Scientist: A phenylalanine sits on a strand near the C-terminus of our target, sulfur reduction protein DsrE from the Terrabacteria group, and a 77-residue minibinder lays a strand alongside it.

The target sequence is MKTLTMFLTTTPYAYENTHTAIQLARAALDKGYAVNLFASADGVHNFSRDQNPKGLPHASKEFAELMARGLRVELCGTCLNFRGIGADDFLPGAEPSSMKRLFGLMKLSDVFITLGS

The starting binder is GSEWEPALLEGDKDYAYVNDVEDLDIAPVLFKRKNVVVVVIIDEDEDPEEVAEEARRILAEKNPDYGRNVVVVYRSQ

Folding the sequences together gives this model.
């Protein structure tokens, strides 16, 4: 079984990266990949629990659906702390993590994709 | 922030690292973005020129503008 890991560092709505991450995860899960997403910097905002997008696609709902299909989500703990985001503020199943873990994911993965620009 | 900080963030490229050119089929939506560099990681018994040609061919089949930013590197220890 092949593994895809995404490194997502941009906010949901200001960049196309959230949409790209959702499409990549869906395609990879459909092809039988194990799929990981590591969110760092402003990318942690993609996993806010109570988003209310008025007239826009609901990023956290899309990610929750993918997580139910096996998407693994890890959030940079330092980045959460800098932003004042506590355990009650992000989607259930997403886990605080570290840059050491990101490097481990890079080594384990058959495909590693950055989404930061 | 400073004026150089936005330029650094906007000027950065994204990277797709793959161990097998067959994995380039995952999602065409990524490769229509011109600021993506595809890095193919190979072992010592693989021919970098053959791998680069194959990767470029797979990407160009999706769009002729894809495959301009293909880099082949040997796996490090």
């Amino acid at each position: 079984m092949k593994t895809l890991t995404m490194f997502l560092t941009t906010t949901p709505y200001a960049y196309e990266n959230t949409h790209t991450a959702i499409q990549l995860a869906r395609a990879a899960l459909d092809k039988g990949y194990a799929v990981n997403l590591f969110a760092s910097a402003d990318g942690v905002h993609n996993f806010s629990r109570d988003q209310n997008p008025k007239g826009l696609p609901h990023a956290s709902k899309e990610f929750a659906e993918l997580m139910a299909r096996g998407l693994r989500v890890e959030l940079c703990g330092t980045c959460l702390n800098f932003r004042g985001i506590g355990a009650d503020d992000f989607l259930p199943g997403a886990e605080p993590s570290s840059m050491k873990r990101l490097f481990g994911l890079m080594k384990l993965s058959d495909v590693f994709i950055t989404l930061g620009s | 922030g400073s004026e150089w900080e936005p330029a650094l963030l906007e000027g950065d490229k994204d990277y797709a690292y793959v161990n097998d050119v067959e994995d380039l089929d995952i999602a065409p939506v990524l490769f229509k973005r011109k600021n993506v560099v595809v890095v193919v990681i190979i072992d010592e018994d693989e021919d970098p020129e053959e791998v680069a040609e194959e990767a470029r061919r797979i990407l160009a089949e999706k769009n002729p503008d894809y495959g301009r930013n293909v880099v082949v590197v040997y796996r490090s220890q």

Colleague: The strands pair through backbone hydrogen bonds, while binder I26 and L30 meet neighbouring hydrophobic side chains. Every structure and every change in binding here is a computational prediction, with no measurement to confirm it.

Scientist: What happens with K13N and Y17F?

Colleague: This candidate ranks higher and becomes the parent. Binder F17 lacks tyrosine's hydroxyl but keeps the strand's backbone bond and packing with target F112. Loop residue 13 loses its faint contact with target T114 and S117. Binder N19 and D20 lose polar contacts, and binder D23 now lies near the like-charged target D110, so the contacts don't explain the gain.

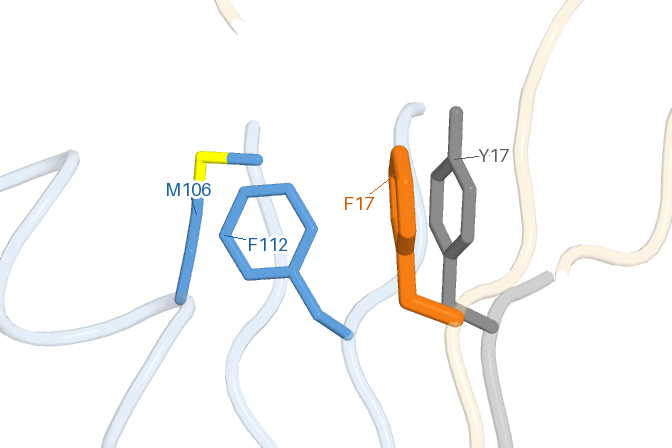
Y17F is shown with the old side chain in gray, the new one in orange, and target M106 and F112 in blue. The close-ups each come from a single predicted structure, whose polar contacts are dashed; only those that persist from model to model count as bonds in the text.

Scientist: How about L8A, R33H and Y66R?

Colleague: The modelled interaction gets much weaker, and the binder shifts position. Its loop residue R33 hydrogen-bonds to target N17, whereas the shorter histidine only grazes target E16. Lost reach may matter, although the helix edits at 8 and 66, neither in steady contact with the target, could disturb the fold.

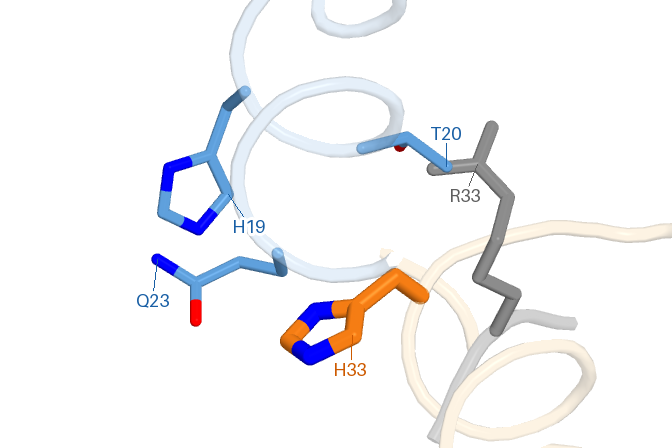
R33H appears beside target H19, T20 and Q23, with the old binder laid onto the new pose.

Scientist: And L8A with L30V?

Colleague: That candidate falls far behind in the prediction and cannot be placed reliably on the target. In the parent, helical L30 rests against target I113. Valine is shorter and less suited to a helix, which could loosen that contact, but its effect can't be separated from that of L8A.

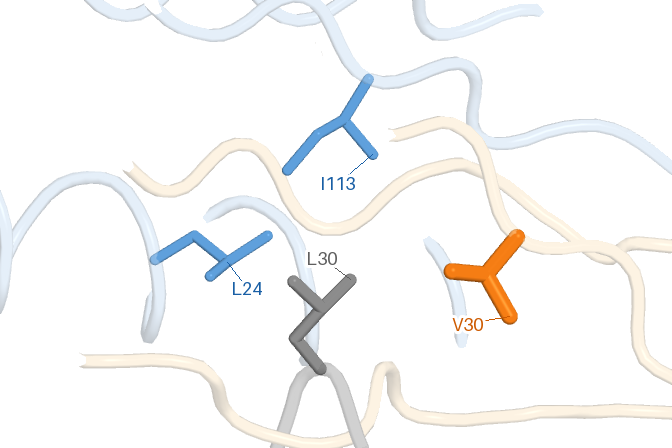
L30V is overlaid on the parent's pose near target L24 and I113.

Scientist: What do A16G and R33E do?

Colleague: They are predicted to weaken binding greatly, and no dependable arrangement emerges. Binder A16 only brushes target F112 and I113, but glycine could make the pairing strand too flexible. Glutamate reverses the charge at binder position 33 and cannot donate a hydrogen bond to target N17 as arginine can.

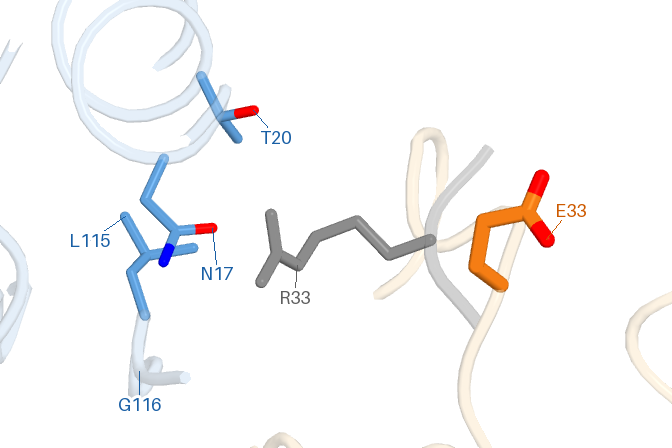
R33E is superimposed on the parent's pose beside target N17, T20, L115 and G116.

Scientist: What about F17Y, R33M and S76Q?

Colleague: This candidate underperforms badly in silico. The restored tyrosine keeps the same contacts with target F112. Methionine, long but nonpolar, gives up the bond to target N17 and merely skims target E16 and T20, making it a plausible cause. The binder also loses a light touch from loop position 76 to target K107, and D25's backbone bond to target K31.

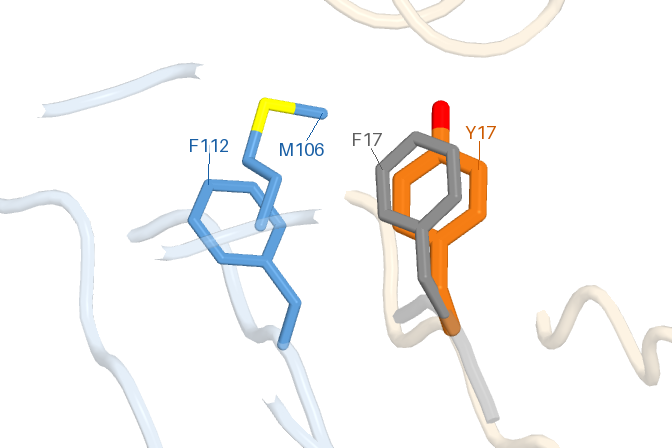
F17Y is shown next to target M106 and F112.

Scientist: Suppose the edits are D14S, L24W and R33L?

Colleague: The candidate ranks far lower, with its placement uncertain. The parent's strand residue D14 lies against target T114 and L115 and hydrogen-bonds to the backbone of target G116, which serine may not reach. Leucine cannot replace arginine's bond to target N17. Tryptophan adds bulk where the binder's helical L24 only just meets target V111. Any of these could contribute.

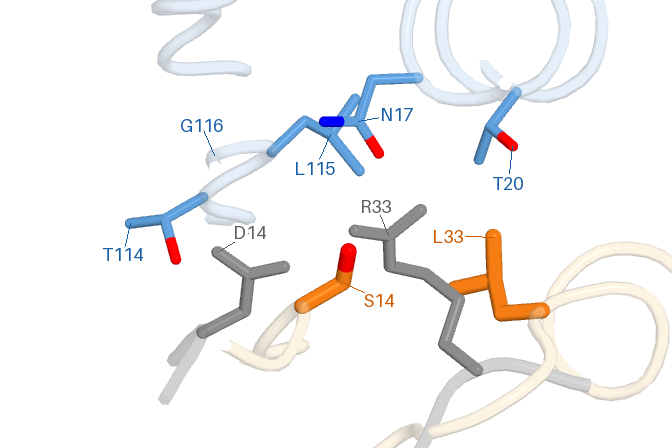
D14S and R33L are shown with target N17, T20, T114, L115 and G116.

Scientist: How do D23R, A27S and V29D fare?

Colleague: Predicted binding is much weaker, with no trustworthy docked position. Binder D23, in a helix, forms a salt bridge with target K2, which arginine would probably repel. Binder V29, in the next helix, nestles against target T20, Q23 and L24, where partly burying aspartate's charge could be costly. The binder's loop residue A27 has only marginal contact with target L24 to lose.

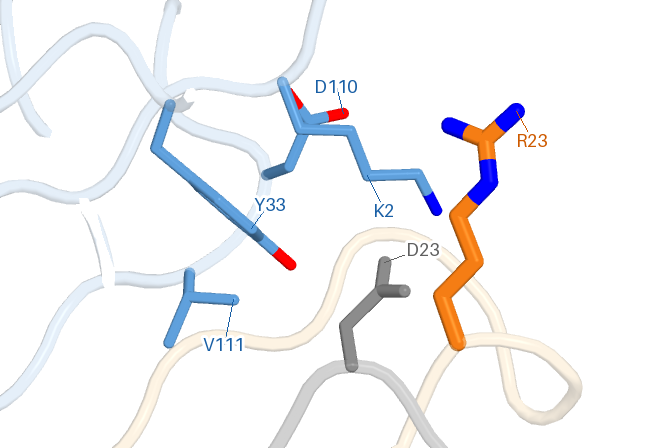
D23R is laid onto the parent's pose near target K2, Y33, D110 and V111.

Scientist: And V29P with Y74R?

Colleague: That pair comes out behind in the prediction. Proline keeps valine's contacts with target Q23 and L24 but loses target T20, and its ring may strain the binder's helix. Binder position 74, on a strand, has no lasting target contact before or after, so any effect there is probably indirect.

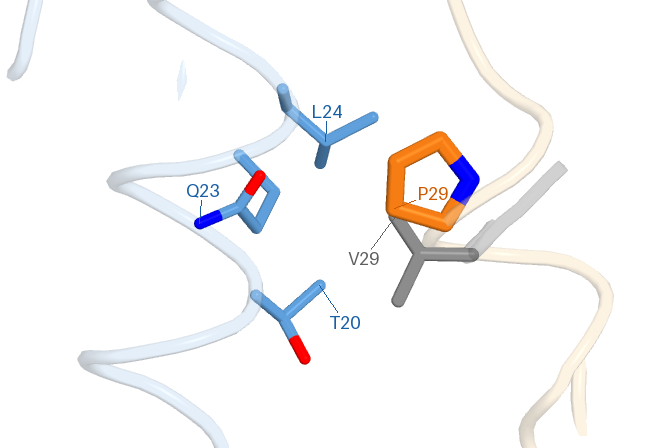
V29P is shown against target T20, Q23 and L24.

Scientist: What comes of F17L and D25E?

Colleague: The modelled interaction gets weaker. Leucine preserves the backbone bond and packing with target F112, though it may fit less well than a flat ring. At the binder's helical position 25, the backbone bond to target K31 disappears, leaving glutamate in glancing contact with target K31 and Y33. Either edit could be responsible.

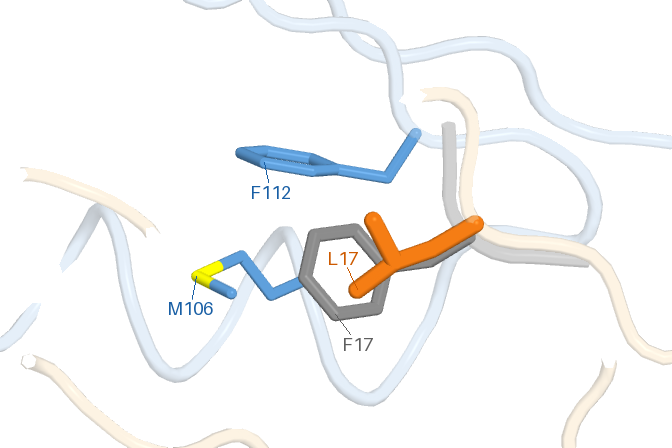
F17L appears alongside target M106 and F112.

Scientist: What about D14M, V18K and I26Q?

Colleague: The candidate ranks much lower, and its binding geometry is unresolved. In the parent, strand residue V18 contacts target V111, and loop residue I26 contacts target L4, Y33 and V111. Lysine and glutamine would bring charge and polarity to that greasy surface, while methionine's side chain cannot reproduce binder D14's bond to target G116. All three look like chemical mismatches.

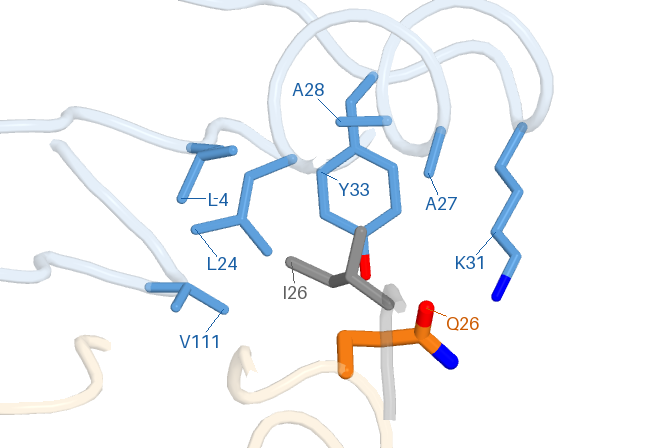
I26Q is overlaid on the parent's pose among target L4, L24, A27, A28, K31, Y33 and V111.

Scientist: How about I26W, S76W and Q77W?

Colleague: This candidate outperforms the parent in silico and replaces it, so all three edits carry forward. Binder W26 gives up target V111 but spreads across target L4, L24, A27, A28, K31 and Y33, and hydrogen-bonds to that tyrosine. A broad ring with an NH donor seems well matched to this patch.

At the binder's tail, where both old residues only brush target K107, W76 now leans on target M106 and W77 on K107. Binder D23 gains a backbone bond to target Y33, while binder D25 loses its bond to target K31. No single tryptophan can be given the credit.

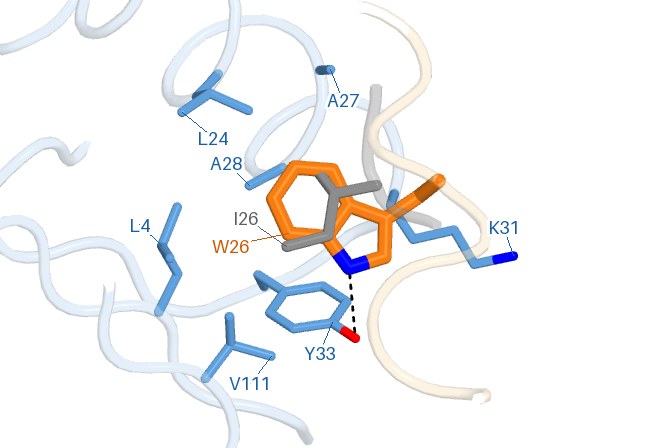
I26W is shown among target L4, L24, A27, A28, K31, Y33 and V111.

Scientist: What happens with W4K and L8A?

Colleague: They are predicted to weaken binding. Neither position in the parent's first helix steadily contacts the target, and the new lysine only grazes target F82. Binder P6, A7 and L9 pick up target T78, M99 and F7, outside the main site. Meanwhile binder D23 loses its bond to target Y33, and binder V29 parts from target L24. Replacing two hydrophobic residues may let the helix rearrange at the main interface's expense.

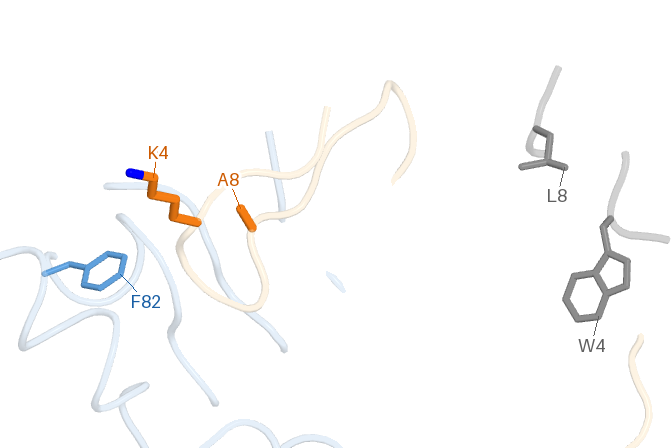
W4K and L8A are shown with target F82, with the old binder laid onto the new pose.

Scientist: And W26I, L30V and F31Y?

Colleague: That combination comes out far behind in the prediction. Isoleucine regains target V111 but loses target L24, A27 and K31 and the hydrogen bond to target Y33. Binder V30 still reaches target I113, and its helix neighbour at 31 has no steady target contact either way. Binder N19 recovers bonds to target S109 and D110, apparently without making up for the losses.

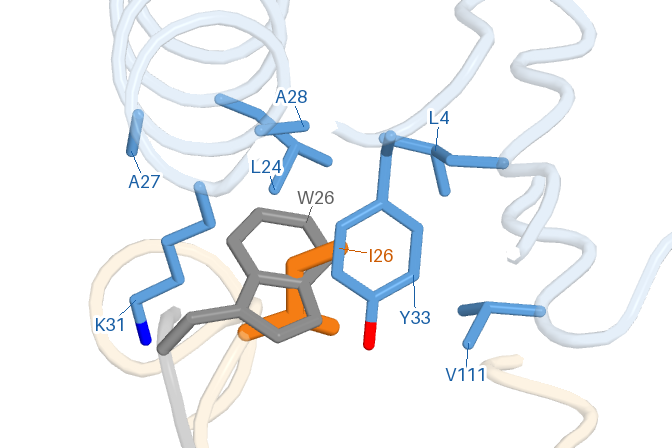
W26I is shown with target L4, L24, A27, A28, K31, Y33 and V111.

Scientist: What if W26I comes with V29P?

Colleague: The candidate underperforms in silico. Proline retains the contacts with target Q23 and L24, but isoleucine again lacks tryptophan's reach to target L24 and A27 and its bond to target Y33. A new salt bridge from binder D25 to target K31 doesn't rescue it. Both reversions point to a role for W26, though neither isolates it.

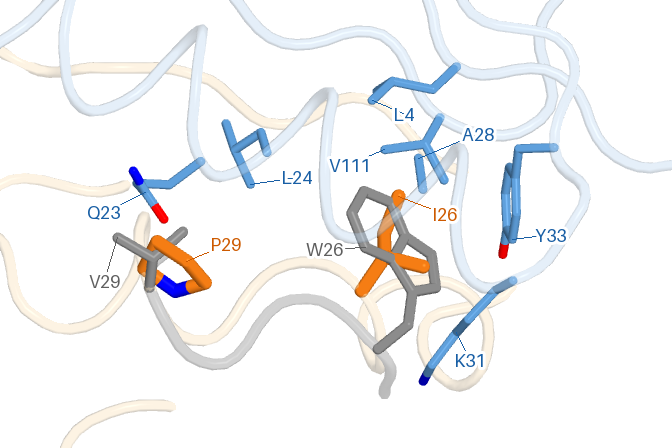
W26I and V29P appear beside target L4, Q23, L24, A28, K31, Y33 and V111.

Scientist: How do L8A, L30V and R33H fare together?

Colleague: The modelled interaction gets far weaker, with no reliable placement. In this parent, R33 hydrogen-bonds to both target N17 and T20, and L30 sits against target I113. Shortening both side chains could undermine neighbouring polar and hydrophobic contacts at once.

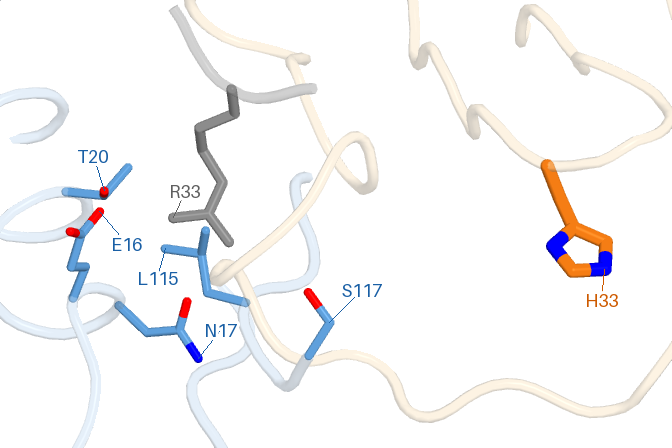
R33H is laid onto the parent's pose near target E16, N17, T20, L115 and S117.

Scientist: And L8A with R33H?

Colleague: This candidate also ranks far lower and lacks a dependable pose, so the drop doesn't require L30V. Histidine probably can't span target N17 and T20 as arginine does. L8A accompanies a smaller loss when paired with W4K, which casts suspicion on R33H, but neither edit appears alone.

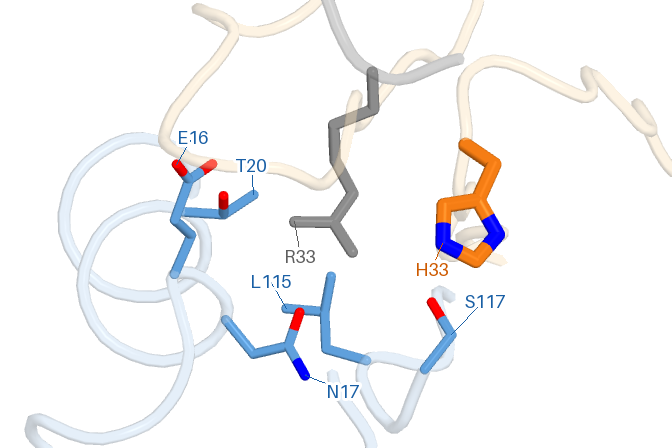
R33H is superimposed on the parent's pose with target E16, N17, T20, L115 and S117.

Scientist: Which design is best overall?

Colleague: The one carrying K13N, Y17F, I26W, S76W and Q77W. It ranks far higher than the start, and its interface is predicted with confidence.

Its sequence is GSEWEPALLEGDNDYAFVNDVEDLDWAPVLFKRKNVVVVVIIDEDEDPEEVAEEARRILAEKNPDYGRNVVVVYRWW

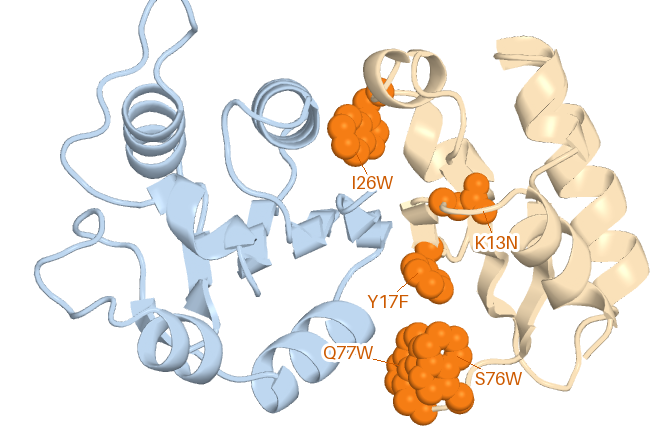
The whole complex shows the target in pale blue and the binder in pale orange, with side chains that differ from the start as orange spheres.

Scientist: So what does this target want from a binder?

Colleague: The predictions favor a strand whose positions 15 and 17 pair with the backbone of target T114 and F112. Along it, they favor aspartate at 14 for hydrogen bonds to target G116 and S117, phenylalanine at 17 against target M106 and F112, and valine at 18 against target V111. They also favor tryptophan at 26 over the hydrophobic patch beside target Y33, and large aromatics at 76 and 77 against target M106 and K107.

Around these, the best-ranked binder keeps an acid at 23 for target K2, valine at 29 for target Q23 and L24, leucine at 30 for target I113, and arginine at 33 for target N17 and T20. The predictions disfavor polar or charged replacements at the hydrophobic contacts, charge reversal at 23, glycine in the pairing strand, proline at 29, shortening binder L8, W26 or L30, and every tried replacement of binder R33. Because the edits come in groups, each single-position preference remains an inference.